The target was a DUF1798 family protein from Bacillaceae, and the binder was a helical minibinder of 78 residues.

Target sequence: MDKGGGAMEKELKALTKRLQQYNEQLLLIARRAREQNEEPDFFGDVKPMAEEVQAVAERWKDAASRWVRHARPKYVHERQIEAAADHMAKLCVEAFYPSVPERRIKQYSQAVAYTLALVKERLDDTSEAGKERF

Starting binder sequence: SKLKKQAQRMIKEIKKRAGEDEPEILEGVNRIQKKVDAIPDDDDDDDDEEKKKLLKGLILALALLYLQLQRRRRRRRR

A model of the two together, with the target as the first chain:
């Protein structure tokens, strides 16, 4: 039963990696926005990024929540999954706006990064058919 | 004026996507619209910094309303 989720775990691993990449990209966007102190172009830059990130975050939340219920990974809970998706949804807009303190962006990003890394680590554990660590 | 045009365009987009199904979002957008409309389009004098600061804050509020609308439109949440 707990081993029948190979396709689900592959998708979750890919979505987790995509969110890790967006999280890193949003930190760069936040730094650049504050260095230049320019108002962002909502329709050209903010809206497209927000739509893209929110779509991936929602798919990730659904897949990760199902995985947590099915596989019961140690130290990963549905509330952490929900919080990480909520943080990503806020980050994808707030990062662009210099009036939002960079400290807030970094704190949210670090919390997301922790949860994504934990999910990835637990996924690697369940695919331990050997070689995993090497 | 460029900031005011962006705010007006955002207001229009949010209202269009919300339709009549999101009364809380529409109430928030209408409140912001009143503040945007009160800011003059063109000043000769310029000390625009306070007007710019106001418009930037209103634009951030509009961007966050757009985010809220997008999340509500996605799927039913359980």
């Amino acid at each position: 039963m707990d081993k029948g989720g190979g396709a689900m775990e592959k998708e979750l691993k890919a979505l987790t990696k995509r969110l890790q990449q967006y999280n890193e990209q949003l930190l760069l966007i936040a730094r650049r926005a504050r260095e230049q102190n320019e108002e962002p172009d909502f329709f050209g830059d903010v809206k497209p990024m927000a739509e893209e990130v929110q779509a991936v975050a929602e798919r990730w939340k659904d897949a990760a929540s199902r995985w947590v219920r099915h596989a019961r990974p140690k130290y990963v809970h549905e509330r952490q999954i929900e919080a990480a998706a909520d943080h990503m949804a806020k980050l994808c807009v707030e990062a662009f706006y210099p009036s939002v303190p960079e400290r807030r962006i970094k704190q949210y990003s670090q919390a997301v990064a922790y949860t994504l890394a934990l999910v990835k680590e637990r996924l690697d554990d369940t695919s331990e058919a050997g070689k995993e660590r090497f | 004026s460029k900031l005011k045009k962006q705010a007006q365009r955002m207001i229009k987009e949010i209202k269009k996507r919300a339709g009549e199904d999101e009364p809380e979002i529409l109430e928030g957008v209408n409140r912001i619209q009143k503040k945007v409309d009160a800011i003059p389009d063109d000043d000769d004098d310029d000390d625009d910094e306070e007007k710019k600061k106001l418009l930037k804050g209103l634009i951030l509020a509009l961007a966050l309303l757009y985010l809220q609308l997008q999340r509500r439109r996605r799927r039913r949440r359980r």

The site lay mostly on target helices. It combined a hydrophobic patch (Phe42, Phe43, Val93 and Tyr97) with a more polar stretch containing Lys47, Glu51, Gln54, Glu58 and Asp86. The binder met it with helices 1 and 3. All structures and binding outcomes below were computed rather than measured.

Mutations were made only in the binder. Each mutant was built from, and compared with, the best design so far, called the incumbent. The starting design was the first incumbent.

Mutant 1 carried p.Glu13Met/p.Ile59Leu/p.Ala63Phe/p.Gln70Met. Glu13 in helix 1 had rested on target Phe43, while in helix 3 Ile59 had met target Tyr97, Ala63 target Phe42 and Tyr97, and Gln70 target Glu51. The combination was predicted to be very harmful and was discarded. It could not be placed reliably on the target. A phenyl ring may have been too large for the space around Ala63, but no single mutation could be blamed.

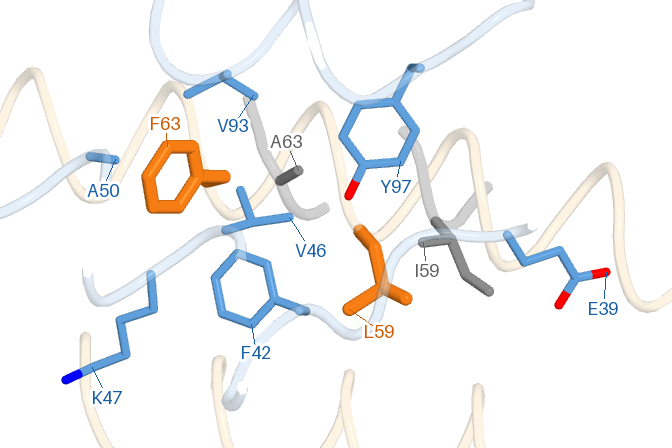
The p.Ala63Phe and p.Ile59Leu mutations near target Phe42, Val93 and Tyr97, with old side chains gray, new ones orange and target residues blue. Throughout, dashed lines are the polar contacts of just the one model drawn; the text goes by what most predictions agree on, which may be fewer bonds.

Mutant 2, p.Asp45Val, replaced a loop aspartate that had no stable contact with the target. It was predicted to be harmless but offered no gain, and it was not kept. The valine also stayed clear of the interface, which probably explained the indifference, although binder Arg71 settled against target Asp86.

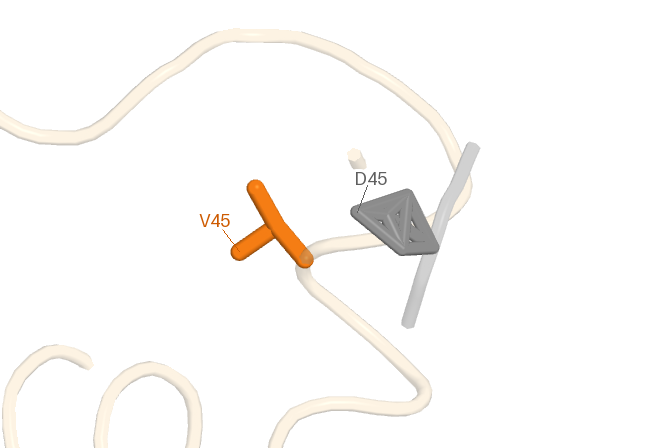
The p.Asp45Val mutation, with the old binder overlaid on the new pose and no target residue close enough to draw.

In mutant 3, p.Ala63Thr enlarged the alanine facing target Phe42 and Tyr97. This mutant was predicted to bind more weakly and was dropped. Threonine kept both partners, added target Val93 and hydrogen-bonded to Tyr97, but binder Ile59 lost Tyr97 and binder Arg71 left target Ala89. A hydroxyl group in this hydrophobic patch, together with the disturbed packing, may have cost more than the new bond returned.

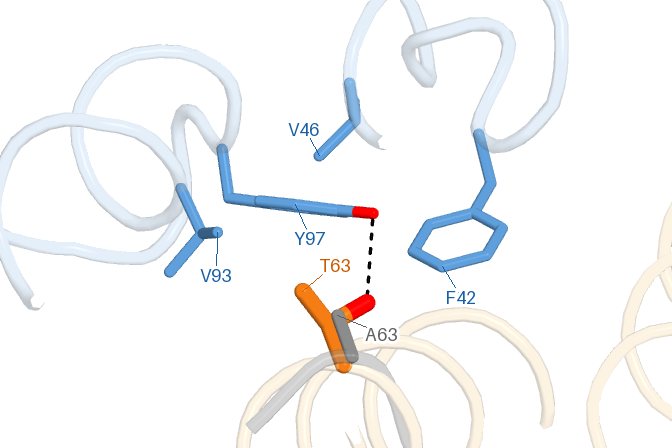
The p.Ala63Thr mutation among target Phe42, Val46, Val93 and Tyr97.

Mutant 4, p.Glu13Asn, shortened and neutralized the helix 1 residue lying against target Phe43. Predicted binding was essentially unchanged, so the incumbent stood. Asparagine touched the same ring, suggesting that this contact needed neither the charge nor the full length of glutamate.

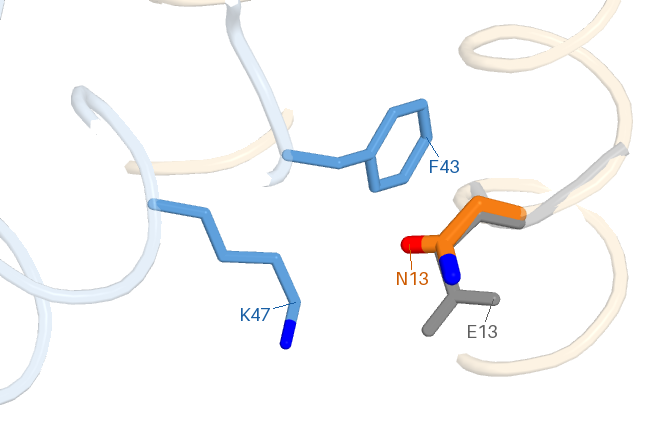
The p.Glu13Asn mutation beside target Phe43 and Lys47.

Mutant 5 introduced p.Arg74Lys late in helix 3, where arginine had leaned on target Ala55 and Glu58. The exchange was computed to be neutral and was not retained. Lysine preserved the positive charge but only grazed Glu58, so the arginine's packing had probably contributed little.

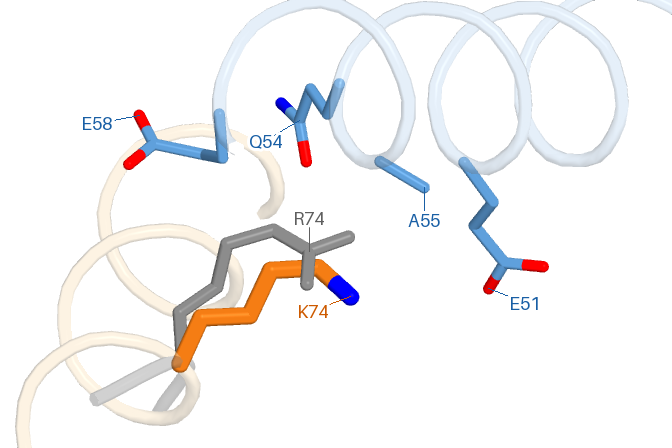
The p.Arg74Lys mutation near target Gln54, Ala55 and Glu58.

In mutant 6, p.Gln70Leu replaced a helix 3 glutamine whose only partner had been target Glu51. The mutant was predicted to bind more tightly and became the incumbent. Leucine lay against target Ala50, Glu51 and Gln54. Elsewhere in the binder, Glu13 reached target Lys47 and Arg71 packed against target Asp86, while Leu67 gave up target Gln54 and Arg74 gave up target Ala55. The likely benefit was nonpolar burial: glutamate and glutamine have hydrocarbon stems, and with an alanine these can form a seat for leucine.

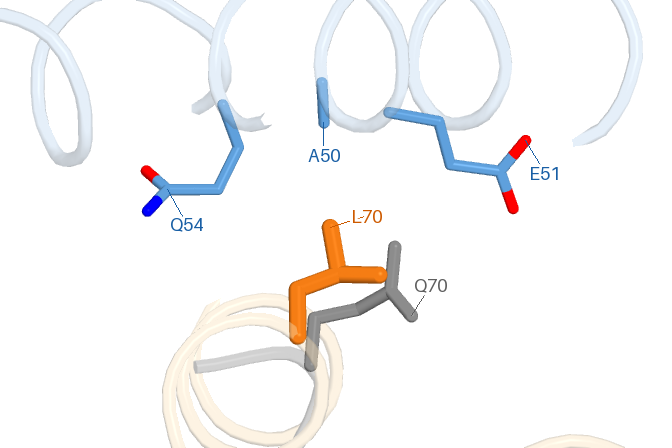
The p.Gln70Leu mutation with target Ala50, Glu51 and Gln54.

Mutant 7 added p.Leu67Tyr one helical turn away, where leucine had sat on target Ala89 and Val93. The mutation was expected to hurt binding, and leucine was kept. Tyrosine hydrogen-bonded to target Asp86 and touched Ala89 and Lys90, but it no longer covered Val93, and binder Arg71 lost target Ala89. The long aromatic side chain appeared to have traded useful hydrophobic packing for a less valuable polar contact.

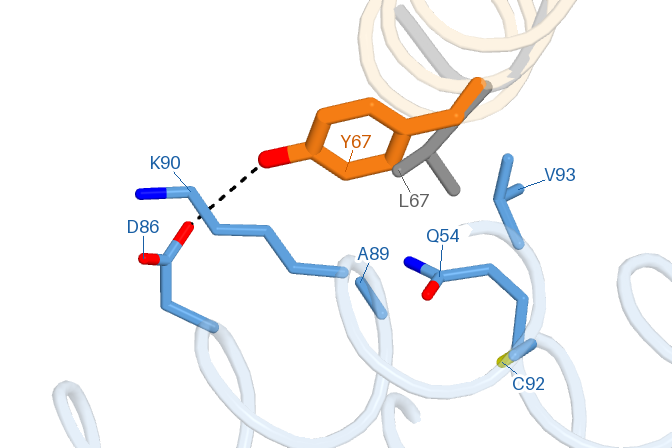
The p.Leu67Tyr mutation near target Asp86, Ala89, Lys90 and Val93.

Mutant 8, p.Arg74His, altered an arginine that by now only brushed target Glu58. No appreciable change in binding was predicted, and the incumbent remained. Histidine sat more closely against Glu58, but a contact at this edge of the site apparently counted for little.

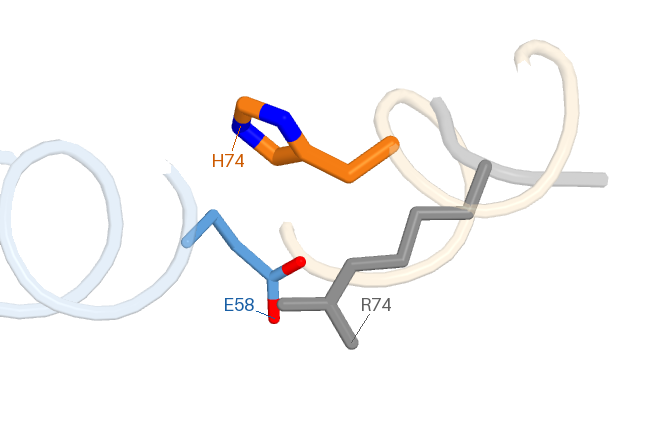
The p.Arg74His mutation beside target Glu58, with the old binder overlaid on the new pose.

In mutant 9, p.Leu64Lys put a charge in place of the helix 3 leucine touching target Val93. It was predicted to be harmless, though no improvement, and was set aside. Lysine lay against target Glu94 instead, without a salt bridge. The position probably bordered the hydrophobic patch, where either neighbor could serve as a partner.

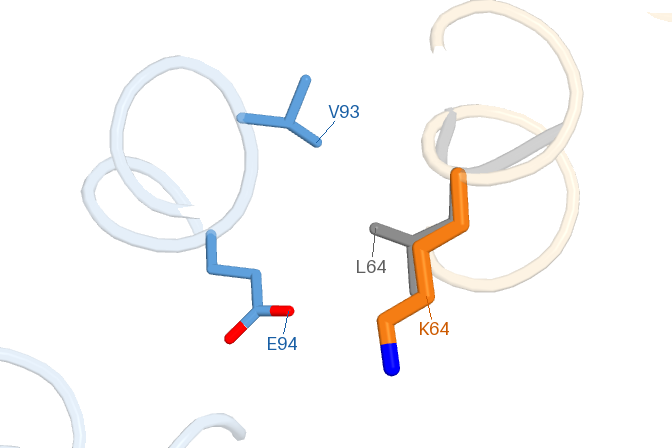
The p.Leu64Lys mutation near target Val93 and Glu94.

Mutant 10 combined p.Leu3Tyr/p.Met10Tyr/p.Glu13Asp/p.Arg74His. Leu3 had touched target Glu39, Met10 target Phe42 and Phe43, and Glu13 target Phe43 and Lys47, while Arg74 had skimmed target Glu58. The mutant was predicted to bind worse and was rejected. Tyr3 kept Glu39, Asp13 formed a salt bridge with Lys47, and His74 met target Ala55 and Glu58. Tyr10 left Phe43 and hydrogen-bonded to target Tyr97. Meanwhile, binder Gln6 lost its hydrogen bond to the Phe42 backbone, Ile59 lost Tyr97 and Ala63 lost Phe42. Crowding by Tyr10 was a plausible cause, but this mutant did not isolate it.

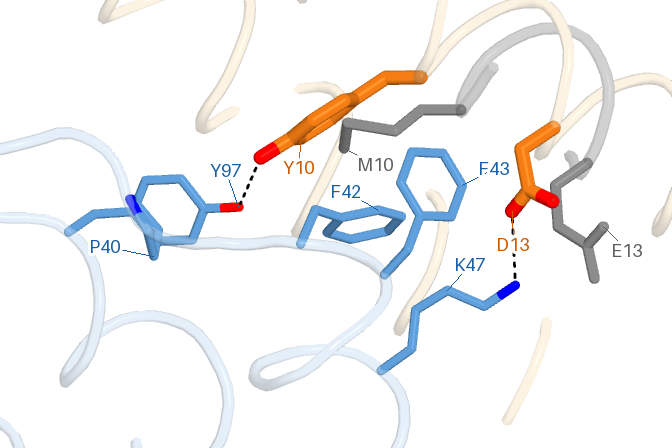
The p.Met10Tyr and p.Glu13Asp mutations near target Phe42, Phe43, Lys47 and Tyr97.

Mutant 11, p.Arg74Ala, removed most of the side chain that had grazed target Glu58. Its predicted binding matched that of the incumbent, which stayed in place. Alanine was just as marginal a partner for Glu58; binder Leu67 regained target Gln54, and binder Lys56 lost target Glu39. Position 74 thus seemed to need neither length nor charge.

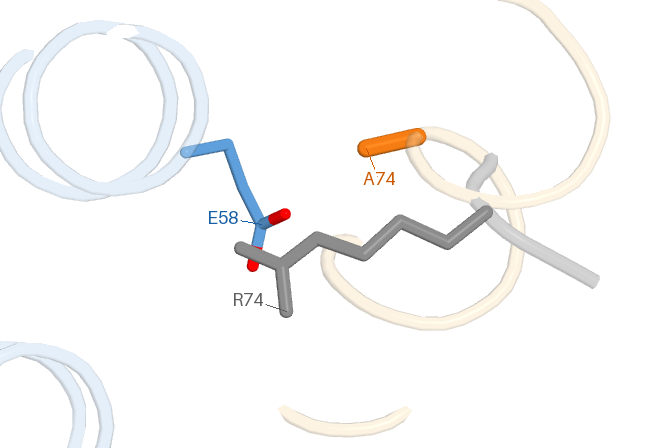
The p.Arg74Ala mutation beside target Glu58, with the old binder overlaid on the new pose.

Mutant 12 carried p.Lys56Glu/p.Leu60Phe/p.Leu64Met/p.Arg71Gln, all in helix 3. Lys56 had contacted target Glu39, Leu60 target Tyr97 and Val100, and Leu64 target Val93. Arg71 had lain on target Gln54 and Ala89 and formed a salt bridge with Asp86. The set was computed to be neither favorable nor unfavorable and was not adopted. Phe60 and Met64 each added target Glu94 to their existing partners. However, Glu56 brought a like charge near Glu39, Gln71 lost the salt bridge and nearly all packing, and binder Ile59 left Tyr97. Gains and losses may have cancelled, or each may have been small.

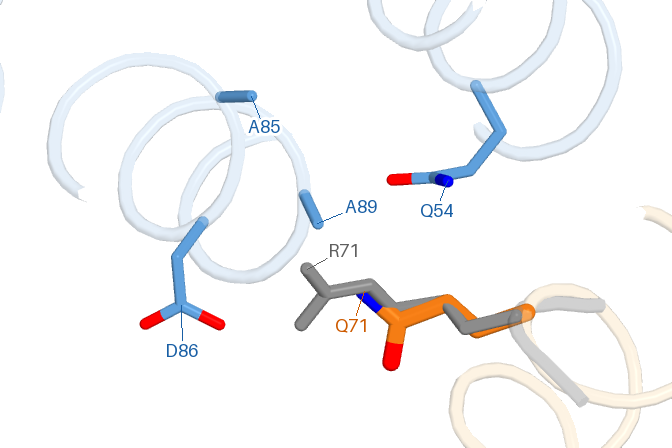
The p.Arg71Gln mutation near target Gln54, Ala85, Asp86 and Ala89.

In mutant 13, p.Tyr66Phe removed the hydroxyl from a helix 3 residue that had packed against target Phe42 and Lys47 and hydrogen-bonded to Glu51. The mutant was predicted to bind about as well as the incumbent and did not replace it. Phenylalanine touched all three target residues without the hydrogen bond, implying that the ring supplied most of the value.

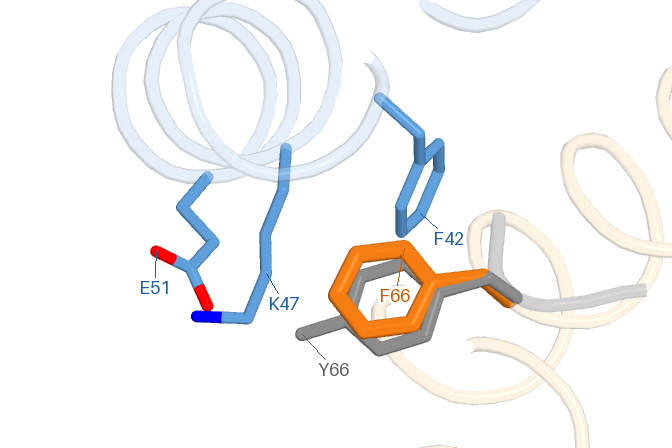
The p.Tyr66Phe mutation among target Phe42, Lys47 and Glu51.

Mutant 14, p.Leu67Met, placed an unbranched side chain where leucine had covered target Ala89 and Val93. It was expected neither to help nor to hurt, and it was not carried forward. Methionine retained both partners and reached target Ala50 and Gln54, while binder Lys56 lost target Glu39. A flexible nonpolar residue seemed to fit, although its wider reach brought no predicted reward.

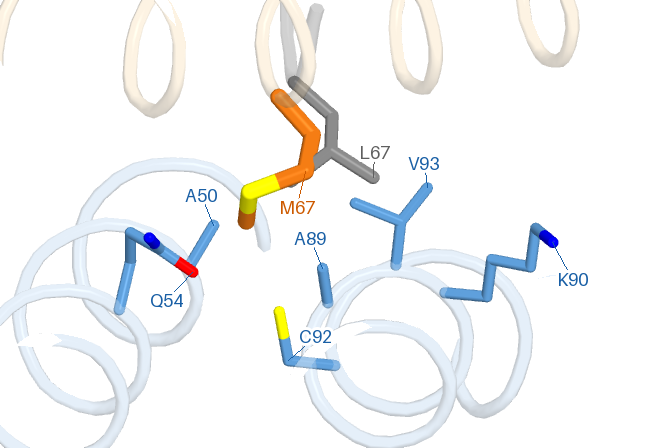
The p.Leu67Met mutation near target Ala50, Gln54, Ala89 and Val93.

Mutant 15 comprised p.Arg9Gly/p.Leu60Ala/p.Ala63Val/p.Leu67Ile. Arg9 had rested on target Phe43, Leu60 on target Tyr97 and Val100, Ala63 on target Phe42 and Tyr97, and Leu67 on target Ala89 and Val93. Together the mutations were predicted to be harmless, without displacing the incumbent. The binder shifted on the target: Gly9 and Ala60 made little or no contact, Val63 kept only Tyr97, and Ile67 met target Lys90, Val93 and Glu94. Binder Glu13 gained a salt bridge to target Lys47 but also approached the like-charged Glu51, and binder Tyr66 exchanged Lys47 for Val93. The altered pose may have offset the lost packing, so these substitutions might not be tolerated singly.

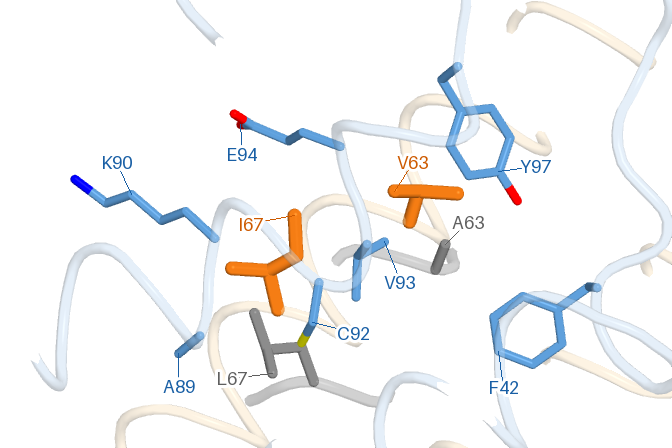
The p.Leu67Ile and p.Ala63Val mutations near target Phe42, Lys90, Val93, Glu94 and Tyr97.

Mutant 16 carried p.Lys56Tyr/p.Tyr66Val/p.Leu70Tyr/p.Arg71Leu. Lys56 had touched target Glu39, Tyr66 target Phe42, Lys47 and Glu51, Leu70 target Ala50, Glu51 and Gln54, and Arg71 target Gln54, Asp86 and Ala89. Much weaker binding was predicted, and the mutant was abandoned. Tyr56 still met Glu39, but Val66 retained only Phe42, Tyr70 only Glu51 and Leu71 only Gln54, with no salt bridge. Binder Glu13, Leu60 and Ala63 also lost contacts. This broad thinning of the interface was the likely cause, though its share could not be assigned to individual mutations.

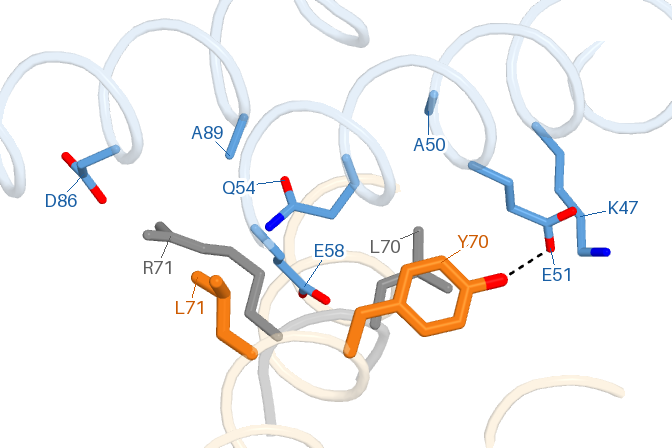
The p.Arg71Leu and p.Leu70Tyr mutations near target Ala50, Glu51, Gln54, Asp86 and Ala89.

In mutant 17, p.Arg73Gly removed a helix 3 side chain that had scarcely reached target Glu58. The effect on binding was computed to be negligible, and arginine was retained. Glycine made no lasting contact, and binder Arg75 came near the like-charged target Lys61. Position 73 was probably too peripheral to matter.

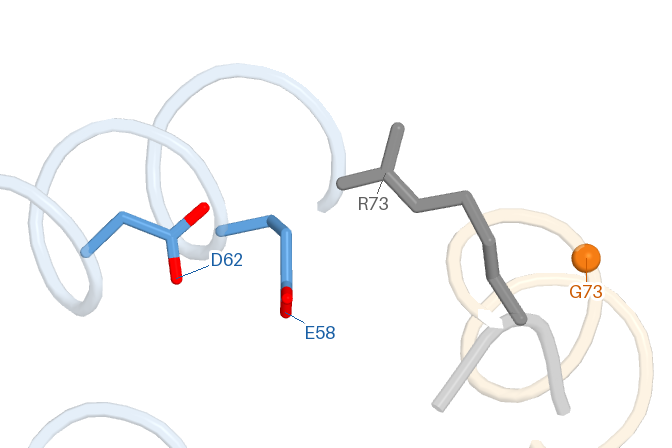
The p.Arg73Gly mutation near target Glu58 and Asp62.

Mutant 18, p.Met10Phe, introduced an aromatic ring where methionine in helix 1 had nestled against target Phe42 and Phe43. It was predicted to bind far worse and was discarded. Phenylalanine still touched both rings, and binder Arg74 regained target Ala55. However, binder Gln6 lost its hydrogen bond to the Phe42 backbone, Glu13 lost target Lys47, and Tyr66 lost its hydrogen bond to target Glu51. The Gln6 bond had also disappeared with Tyr10, suggesting that a rigid ring here disturbed the seating of helix 1 where flexible methionine could adapt.

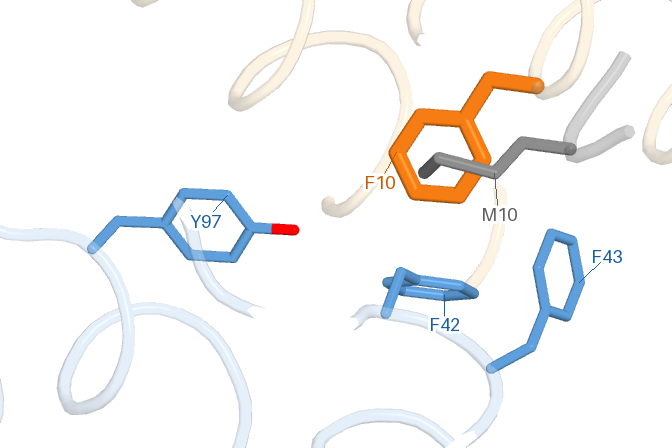
The p.Met10Phe mutation among target Phe42, Phe43 and Tyr97.

Mutant 19 combined p.Glu27Ala/p.Leu67Val/p.Arg74His/p.Arg77Asn. Glu27 in helix 2 and Arg77 in helix 3 had made no stable target contact, Leu67 had covered target Ala89 and Val93, and Arg74 had brushed target Glu58. The combination was predicted to be helpful, and it became the incumbent. Val67 touched target Gln54, Ala89, Cys92 and Val93, while His74 lay on Glu58 and hydrogen-bonded to target Asp62. Ala27 and Asn77 remained off the interface. Binder Ala63 gained Val93 and Arg71 gained a salt bridge to Glu58, whereas Lys56, Leu60 and Leu70 lost target Glu39, Val100 and Ala50, respectively. The smaller valine may have let helix 3 settle closer. However, it was never tested alone, and p.Arg74His alone had been neutral, so the credit belonged to the set.

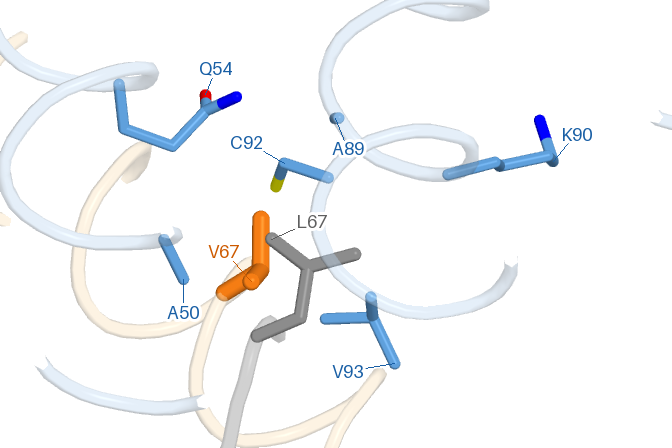
The p.Leu67Val mutation among target Gln54, Ala89, Cys92 and Val93.

Mutant 19 was the best design overall. It differed from the start by p.Glu27Ala/p.Leu67Val/p.Gln70Leu/p.Arg74His/p.Arg77Asn and was predicted to bind far better, with a confidently modelled interface.

Final binder sequence: SKLKKQAQRMIKEIKKRAGEDEPEILAGVNRIQKKVDAIPDDDDDDDDEEKKKLLKGLILALALLYVQLLRRRHRRNR

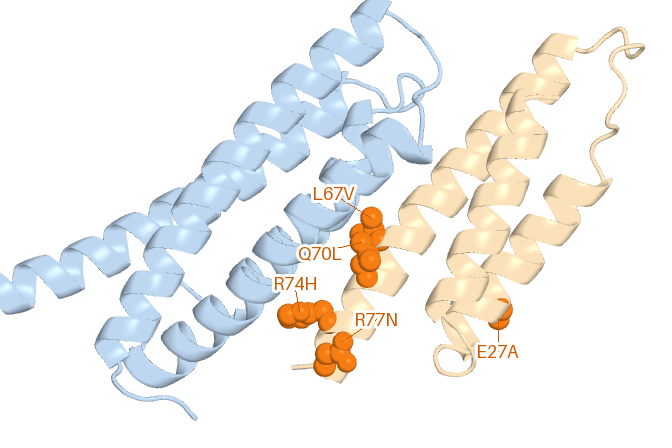
The whole final complex, with the target pale blue, the binder pale orange and side chains that differ from the start shown as orange spheres.

Against this target, the predictions favored closely fitting nonpolar side chains on binder helices 1 and 3. They favored flexible methionine at position 10 against target Phe42 and Phe43, small alanine at 63 against Phe42, Val93 and Tyr97, and an aromatic ring at 66, with or without its hydroxyl. Position 67 suited an aliphatic residue covering target Val93, with valine in the best design. Leucine at 70, against target Glu51 and Gln54, was the only mutation predicted to help by itself.

Around this core, the best model retained the hydrogen bond from binder Gln6 to the target Phe42 backbone and salt bridges from binder Arg71 to target Glu58 and Asp86, although neither residue was tested alone. Binder positions 13, 45, 64, 73 and 74 tolerated the single substitutions tried. The predictions argued against aromatic rings at 10, tyrosine at 67, threonine at 63, and replacing 66, 70 and 71 together with residues that cover less of the site. A new hydrogen bond was not favored when it came at the expense of existing hydrophobic packing.